# Editing a nanobody against a MoaD/ThiS family protein

The target was a MoaD/ThiS family protein from Erythrobacteraceae, or possibly one domain of it. Members of this family are small sulfur carriers with a ubiquitin-like fold.

Target sequence: MSVKVLFLGRLSAMVAPERDYPAPLNWQYLLDSLPEEARALVAGEKVRVALDGALLADKTSLIAQNGAEVALLPPVSGG

The site comprised a largely hydrophobic strand surface (L6, L8, A50, E69, A71), neighbouring loops including G9 and D52–L55, and the C-terminal tail, L73–G79. The binder was a 122-residue nanobody, numbered sequentially along its chain.

Starting nanobody: EVQLQASGGGFVQPGGSLRLSCAASGATFSPYFMGWFRQAPGKEREFVSAIVWRGRERHYYADSVKGRFTISRDNSKNTVYLQMNSLRAEDTATYYCAWLYEEDEDSELEYWGQGTQVTVSS

A model of the two together, with the target as the first chain:
Amino acid sequence: MSVKVLFLGRLSAMVAPERDYPAPLNWQYLLDSLPEEARALVAGEKVRVALDGALLADKTSLIAQNGAEVALLPPVSGG
Amino acid sequence: EVQLQASGGGFVQPGGSLRLSCAASGATFSPYFMGWFRQAPGKEREFVSAIVWRGRERHYYADSVKGRFTISRDNSKNTVYLQMNSLRAEDTATYYCAWLYEEDEDSELEYWGQGTQVTVSS
């Protein structure tokens, strides 16, 4: 049982291009798994999270089931 | 330097279609992300769609547009497209494109185009 997480942009260098996680994957588990620098950036409002190609309005509510793909999109200052 | 020009907006009836283009000029850079955002008067700018290419090309959509909008890229040109079908009044906004370029592990360059107006009138 696994969830694939993609780390895009500079997040890839801070963590890895991608990782597999046990399913189900929730926000806190994902956040706790990251090196401190990456965790701070990902927790901030600039990093957006998509689940199976759909952007989450509230990334802290992330729950990904087996076979899902989660993407951490690079920060963009607009919006 | 780098400029992004968003074009293709206009007036359309509900249920209609428009195709937006975002063309980049003025740089020799290798982007990895281009995204569409929109802003209606008095509202915050919101994410619409993005295309990412790092190995496999991936497409992302806000829930409100998924199934109606399609993002694509022309590999032979620095141009990203947004095909907008089944347009609704709530899609009325100025649409902006943004381009991110990763220069090294700690720096990213962010470029924004001029907006193009989309008006869906009932």

All structures and binding effects described here were computed and remain to be confirmed by experiment. Each variant was made from, and compared with, the best design so far, called the reference. Edited positions always belong to the nanobody.

## 1. H59Q

H59Q, in CDR2, scored far below the starting design. The histidine had only grazed target G53, yet with glutamine no reliable binding arrangement emerged. So slight a contact does not explain the loss, though H59 may have supported the local backbone.

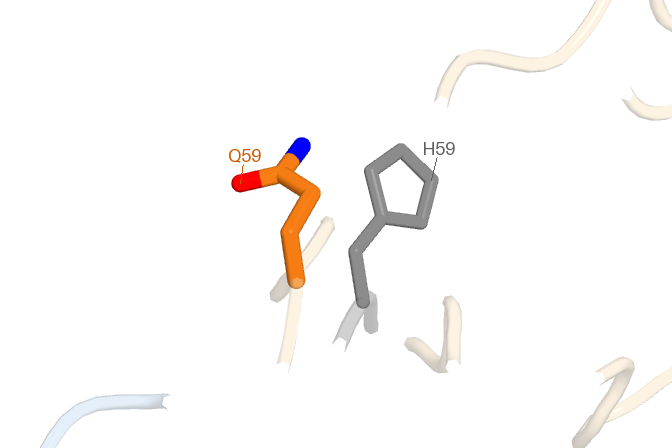
H59Q, with no target residue near enough to draw; close-ups show old side chains in gray, new ones in orange and target residues in blue. These views use one predicted model apiece and draw its polar contacts as dashes; the text goes by what most predictions agree on, which may be fewer bonds.

## 2. R56Q+R58Q

R56Q+R58Q was expected to reduce affinity sharply. Both CDR2 arginines had formed salt bridges with target E69, and R58 also lay against target L6. With neutral glutamines, the complex could not be modelled confidently. Lost charge pairing was a plausible cause, but neither edit could be blamed individually.

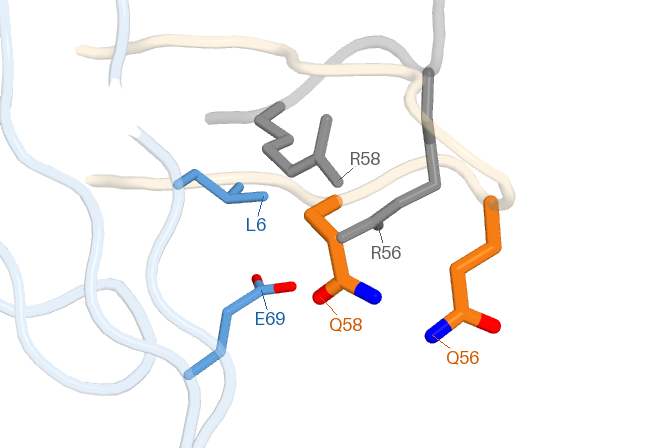
R56Q+R58Q beside target L6 and E69.

## 3. L100Y

L100Y scored level with the reference, which was retained. In CDR3, the leucine had rested on target V76, whereas the tyrosine rested on target P74. One hydrophobic contact with the tail apparently substituted for another.

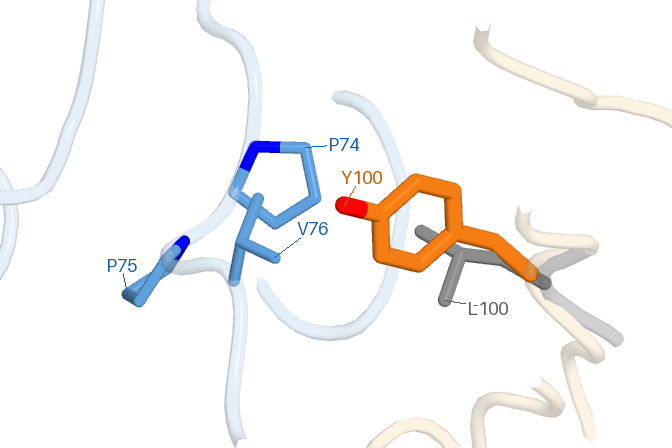
L100Y near target P74, P75 and V76, with the old binder superimposed on the new pose.

## 4. F33W

F33W left predicted affinity essentially unchanged and was not adopted. The CDR1 phenylalanine had packed against target V76, while the larger tryptophan only brushed target L8 and V76. Binder R54 also lost hold of target P17, and binder E110 stopped packing against target S77, without evident cost.

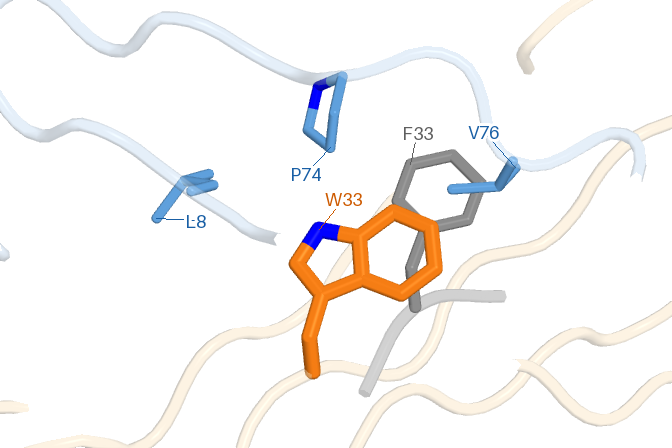
F33W among target L8, P74 and V76.

## 5. R56Y

R56Y scored above the starting design and became the reference. The salt bridge to target E69 disappeared, and the tyrosine found no lasting partner. Binder Y60 gained packing against target L8, while binder R54 lost hydrogen bonds to target F7 and S12 and its packing against P17. The benefit may have come from this resettling on the hydrophobic strand.

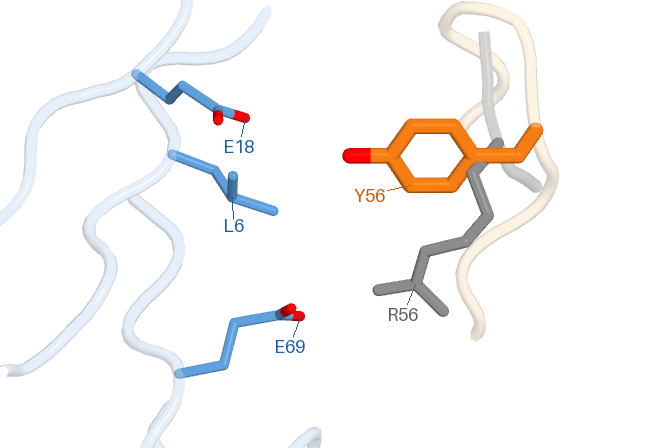
R56Y with target L6, E18 and E69.

## 6. R54S+D106Y

R54S+D106Y fell far below the new reference and yielded no dependable pose. In CDR2, R54 had lain across target L6 and L8 and hydrogen-bonded to the backbone of target P17, a reach that serine lacks. D106, in CDR3, had no stable contact, although its replacement could also have contributed.

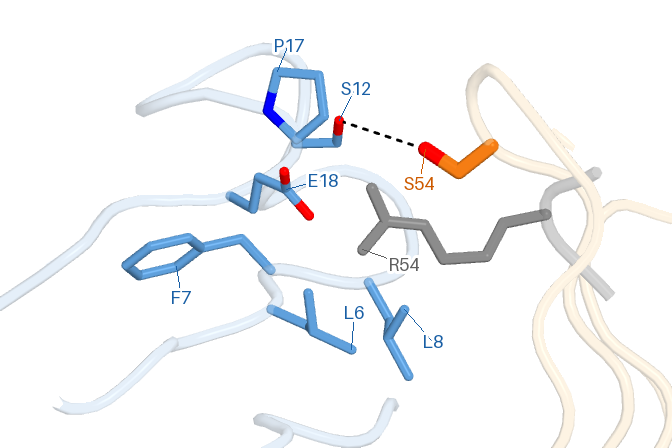
R54S near target L6, F7, L8, S12, P17 and E18.

## 7. E105P

E105P was expected to reduce affinity. The CDR3 glutamate had made no persistent contact, and the proline only skimmed target G9 and R10. The pose shifted, however: despite new hydrogen bonds, binder Y32 lost its packing on target G9 and P74, and binder F33 left target V76. Proline's backbone constraint may have reshaped the loop.

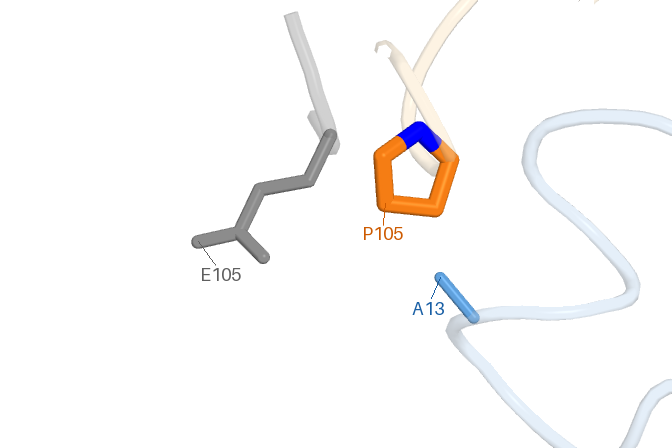
E105P beside target A13.

## 8. R58N+A98P

With R58N+A98P, predicted affinity dropped steeply and the nanobody could not be placed reliably. Asparagine could not reproduce the salt bridge from R58 to target E69. Proline might also have distorted the base of CDR3, where A98 had lightly touched target V76. The two effects could not be separated.

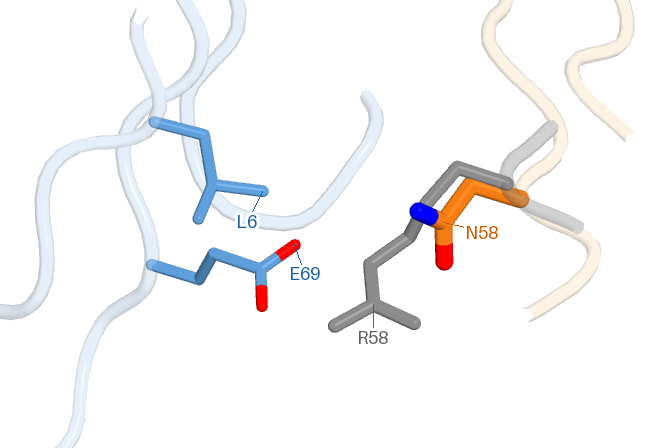
R58N near target L6 and E69, with the variant overlaid on the earlier pose.

## 9. R54S

R54S alone scored far below the reference, again without a credible complex. Replacing the arginine that contacted target L6, L8 and P17 with serine was thus sufficient for a large loss, without D106Y. A small polar group may have been ill suited to this hydrophobic patch.

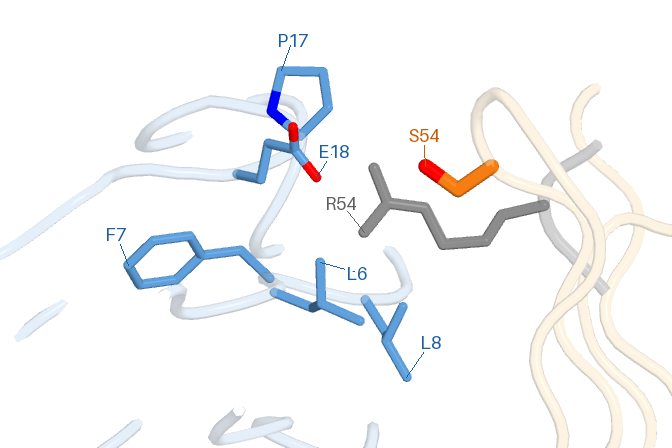
R54S with target L6, F7, L8, P17 and E18.

## 10. F33A

F33A scored below the reference. The phenylalanine had covered target P74 and V76, whereas alanine held no consistent contact. Binder Y32 traded its packing on target G9 and P74 for a hydrogen bond to the G9 backbone, and binder R54 left target L8. The ring probably both covered the tail and helped seat its neighbours.

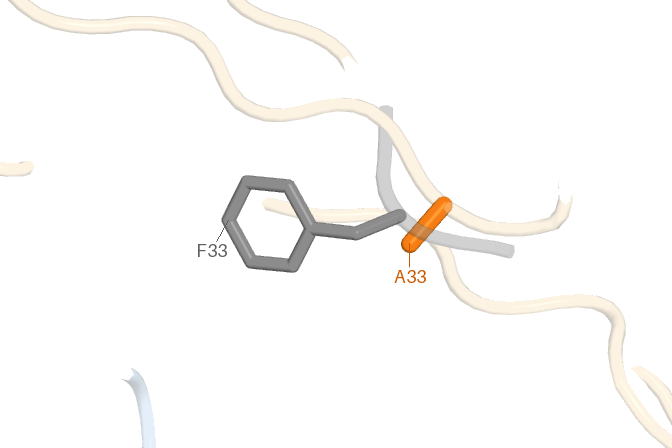
F33A, with the old binder placed on the new pose and no target residue close enough to show.

## 11. F33Y

F33Y was expected to reduce affinity greatly. Although it added only a hydroxyl, the ring moved from target P74 and V76 to L8 and L73. Binder Y32 again lost its packing, and binder F47 parted from target R48. Since tryptophan had been tolerated, bulk alone seemed a less likely cause than the hydroxyl's placement among nonpolar residues.

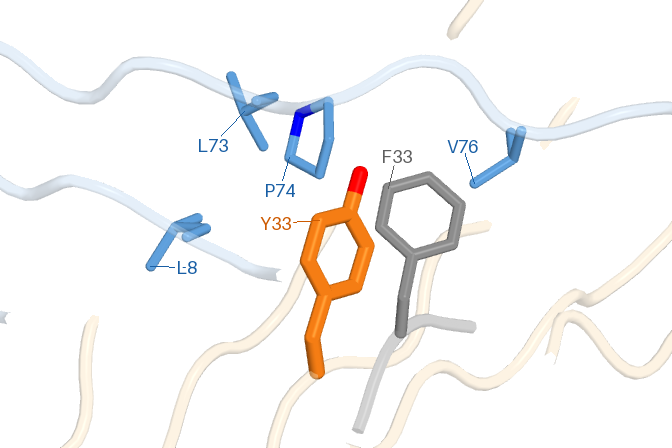
F33Y among target L8, L73, P74 and V76.

## 12. A98L

A98L came in below the reference. The alanine's marginal contact with target V76 became an equally marginal one with target P74. Meanwhile binder F33 shifted from target V76 to L8, and binder Y32 lost its packing, suggesting that leucine crowded the aromatic residues around the tail.

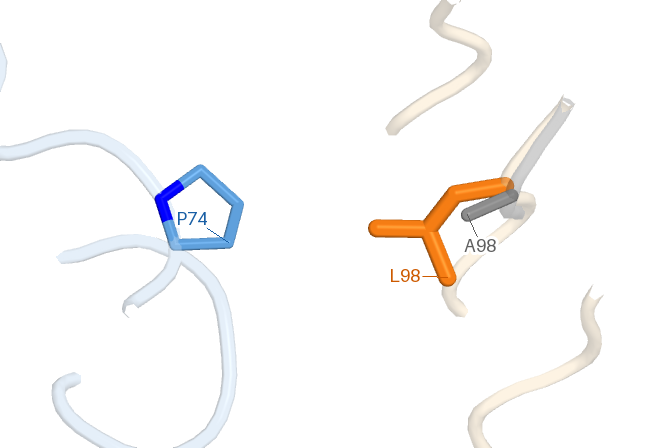
A98L beside target P74, with the old binder superimposed on the new pose.

## 13. R54E+R58H

R54E+R58H scored far below the reference and produced no trustworthy pose. Glutamate introduced negative charge where R54 had met target L6, L8 and P17. Histidine, short and mostly neutral, was a poor substitute in the salt bridge to target E69. Either edit could have been responsible.

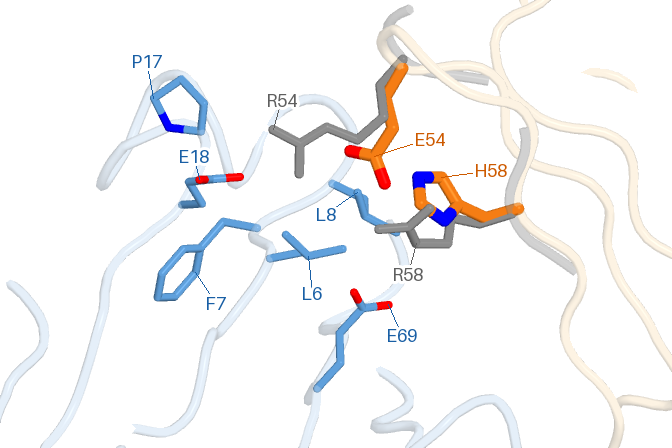
R54E+R58H near target L6, F7, L8, P17, E18 and E69, with the variant overlaid on the earlier pose.

## 14. F33H+E110L

A large reduction in affinity was expected for F33H+E110L, whose placement was uncertain. Histidine made the ring facing target P74 and V76 more polar. In CDR3, E110 had packed against target V76 and S77 and hydrogen-bonded to the S77 side chain and the S77 and G78 backbone, bonds that a leucine side chain cannot form. Both edits altered the grip on the tail, so their shares were unresolved.

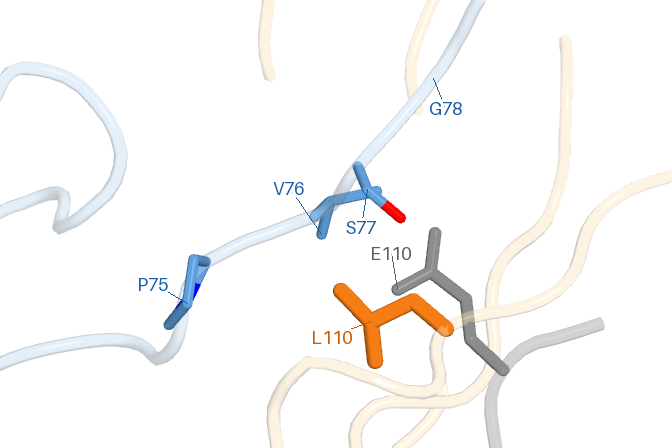
E110L alongside target P75, V76, S77 and G78.

## 15. Y32N

Y32N scored below the reference. The CDR1 tyrosine had packed against target G9 and P74, but asparagine engaged neither steadily. New contacts from binder F33 to target L73 and binder R54 to target F7 did not compensate. Glycine and proline offer surfaces that probably suited a broad ring better.

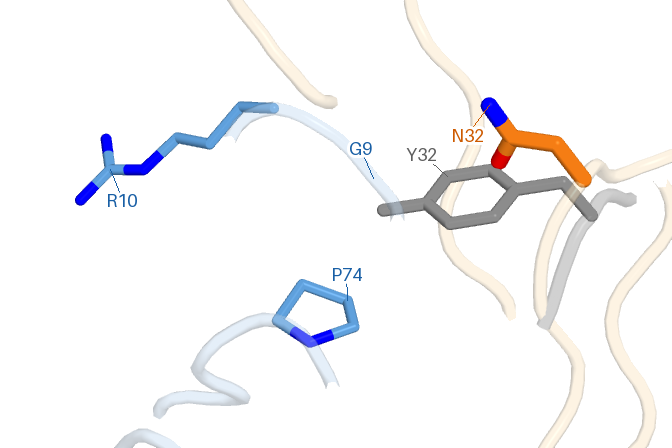
Y32N near target G9, R10 and P74.

## 16. R54A+E103V

R54A+E103V was expected to enhance affinity and became the reference. Alanine gave up the arginine's contacts with target L6 and P17 and only grazed L8. Neither glutamate nor valine at CDR3 position 103 contacted the target consistently. The contacts did not explain the gain, and neither edit could be credited alone. R54 was nonetheless dispensable here, so lost arginine contacts seemed an incomplete explanation for the serine result.

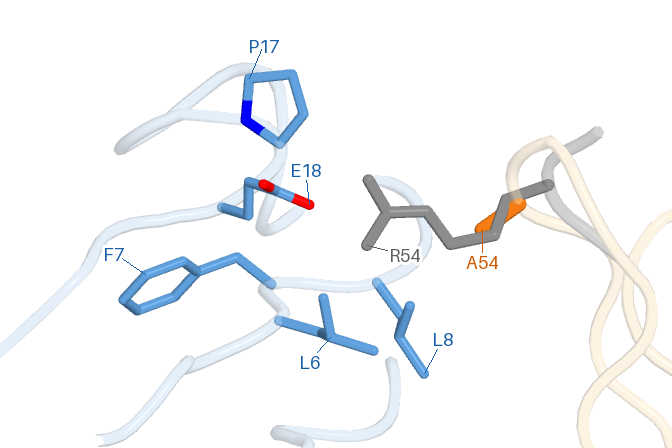
R54A with target L6, F7, L8, P17 and E18.

## 17. E110Q

E110Q scored far below this reference, with no convincing complex. Glutamine preserves glutamate's size but replaces its carboxylate with a neutral amide. The hydrogen bonds to target S77 and G78 therefore probably relied on a charged acceptor, which pairs well with hydroxyl and backbone NH groups.

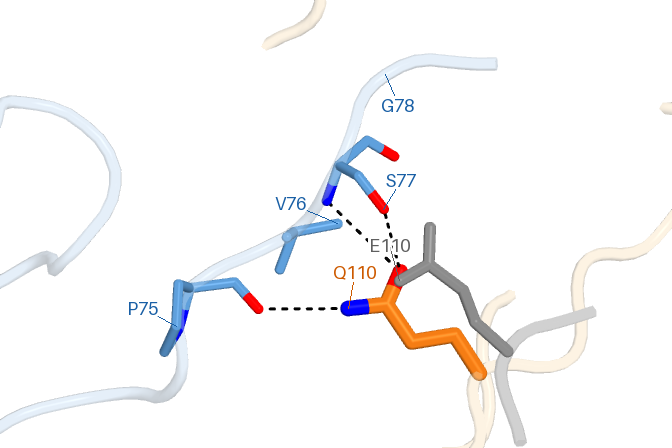
E110Q alongside target P75, V76, S77 and G78.

## 18. Y56R

Y56R scored above the reference and replaced it, restoring the original residue. Both tyrosine and arginine only brushed target E69, and the salt bridge did not return. Longer-range attraction may have helped, but the opposite edit had also improved the prediction earlier, so the preference apparently depended on the surrounding sequence.

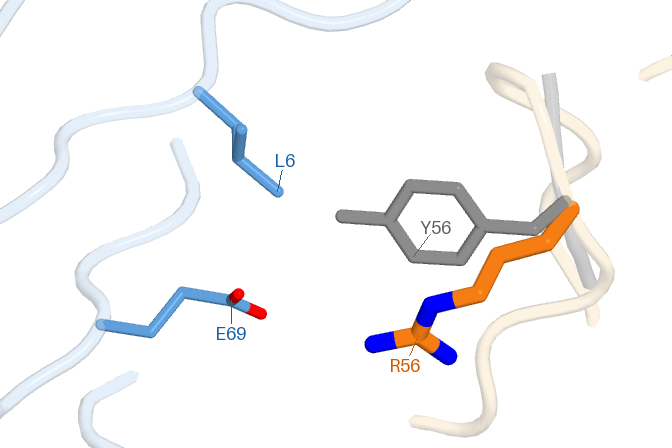
Y56R beside target L6 and E69.

## 19. Y32P

Y32P was expected to reduce affinity markedly and was discarded. The packing against target G9 and P74 vanished, as it had with asparagine. The larger penalty may have reflected proline's additional strain on the CDR1 backbone.

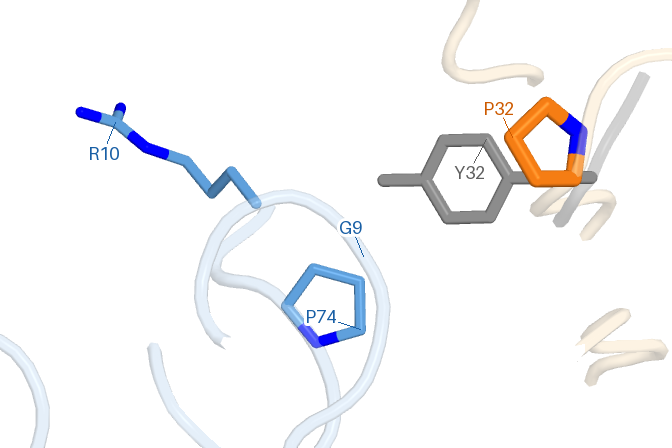
Y32P near target G9, R10 and P74.

## The final design and the target's preferences

Variant 18 was the best overall, scoring far above the start with a confidently predicted interface. Because position 56 had reverted, it differed from the start only by R54A+E103V.

Final nanobody: EVQLQASGGGFVQPGGSLRLSCAASGATFSPYFMGWFRQAPGKEREFVSAIVWAGRERHYYADSVKGRFTISRDNSKNTVYLQMNSLRAEDTATYYCAWLYEVDEDSELEYWGQGTQVTVSS

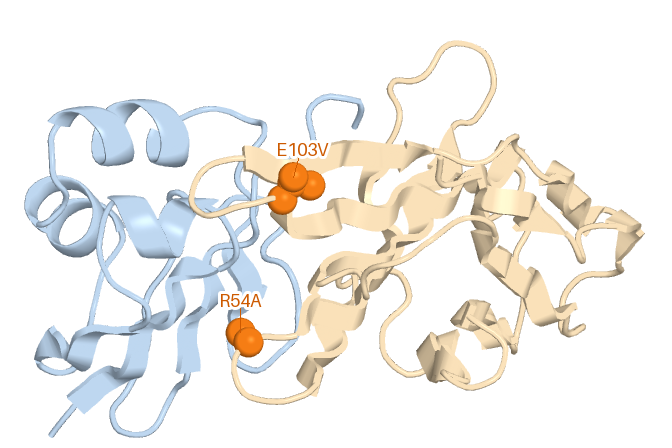
The final complex, with the target in pale blue, the binder in pale orange and side chains differing from the start as orange spheres.

The predictions favored a close grip on the target's tail. This meant binder Y32 against target G9 and P74, a hydrophobic ring such as binder F33 over target P74 and V76, and the carboxylate of binder E110 at target S77 and G78. Position 100 accepted leucine or tyrosine, while alanine was preferred to leucine at 98.

On the strands, the predictions favored keeping binder R58 against target L6 and E69, although it was never edited alone, along with its neighbour H59. The best design combined A54 with V103, and the preference at 56 depended on context.

The unedited framework also carried much of the modelled interface. Binder F37 and W112 flanked the tail, F47 and Y60 covered the hydrophobic surface around target L73, and Y61 and K66 hydrogen-bonded to the backbone of the target's D52–L55 loop.

The predictions disfavored neutralizing E110, serine at 54, alanine or tyrosine at 33, proline at 32 or 105, and, more generally, edits that lifted binder Y32 off target G9 and P74.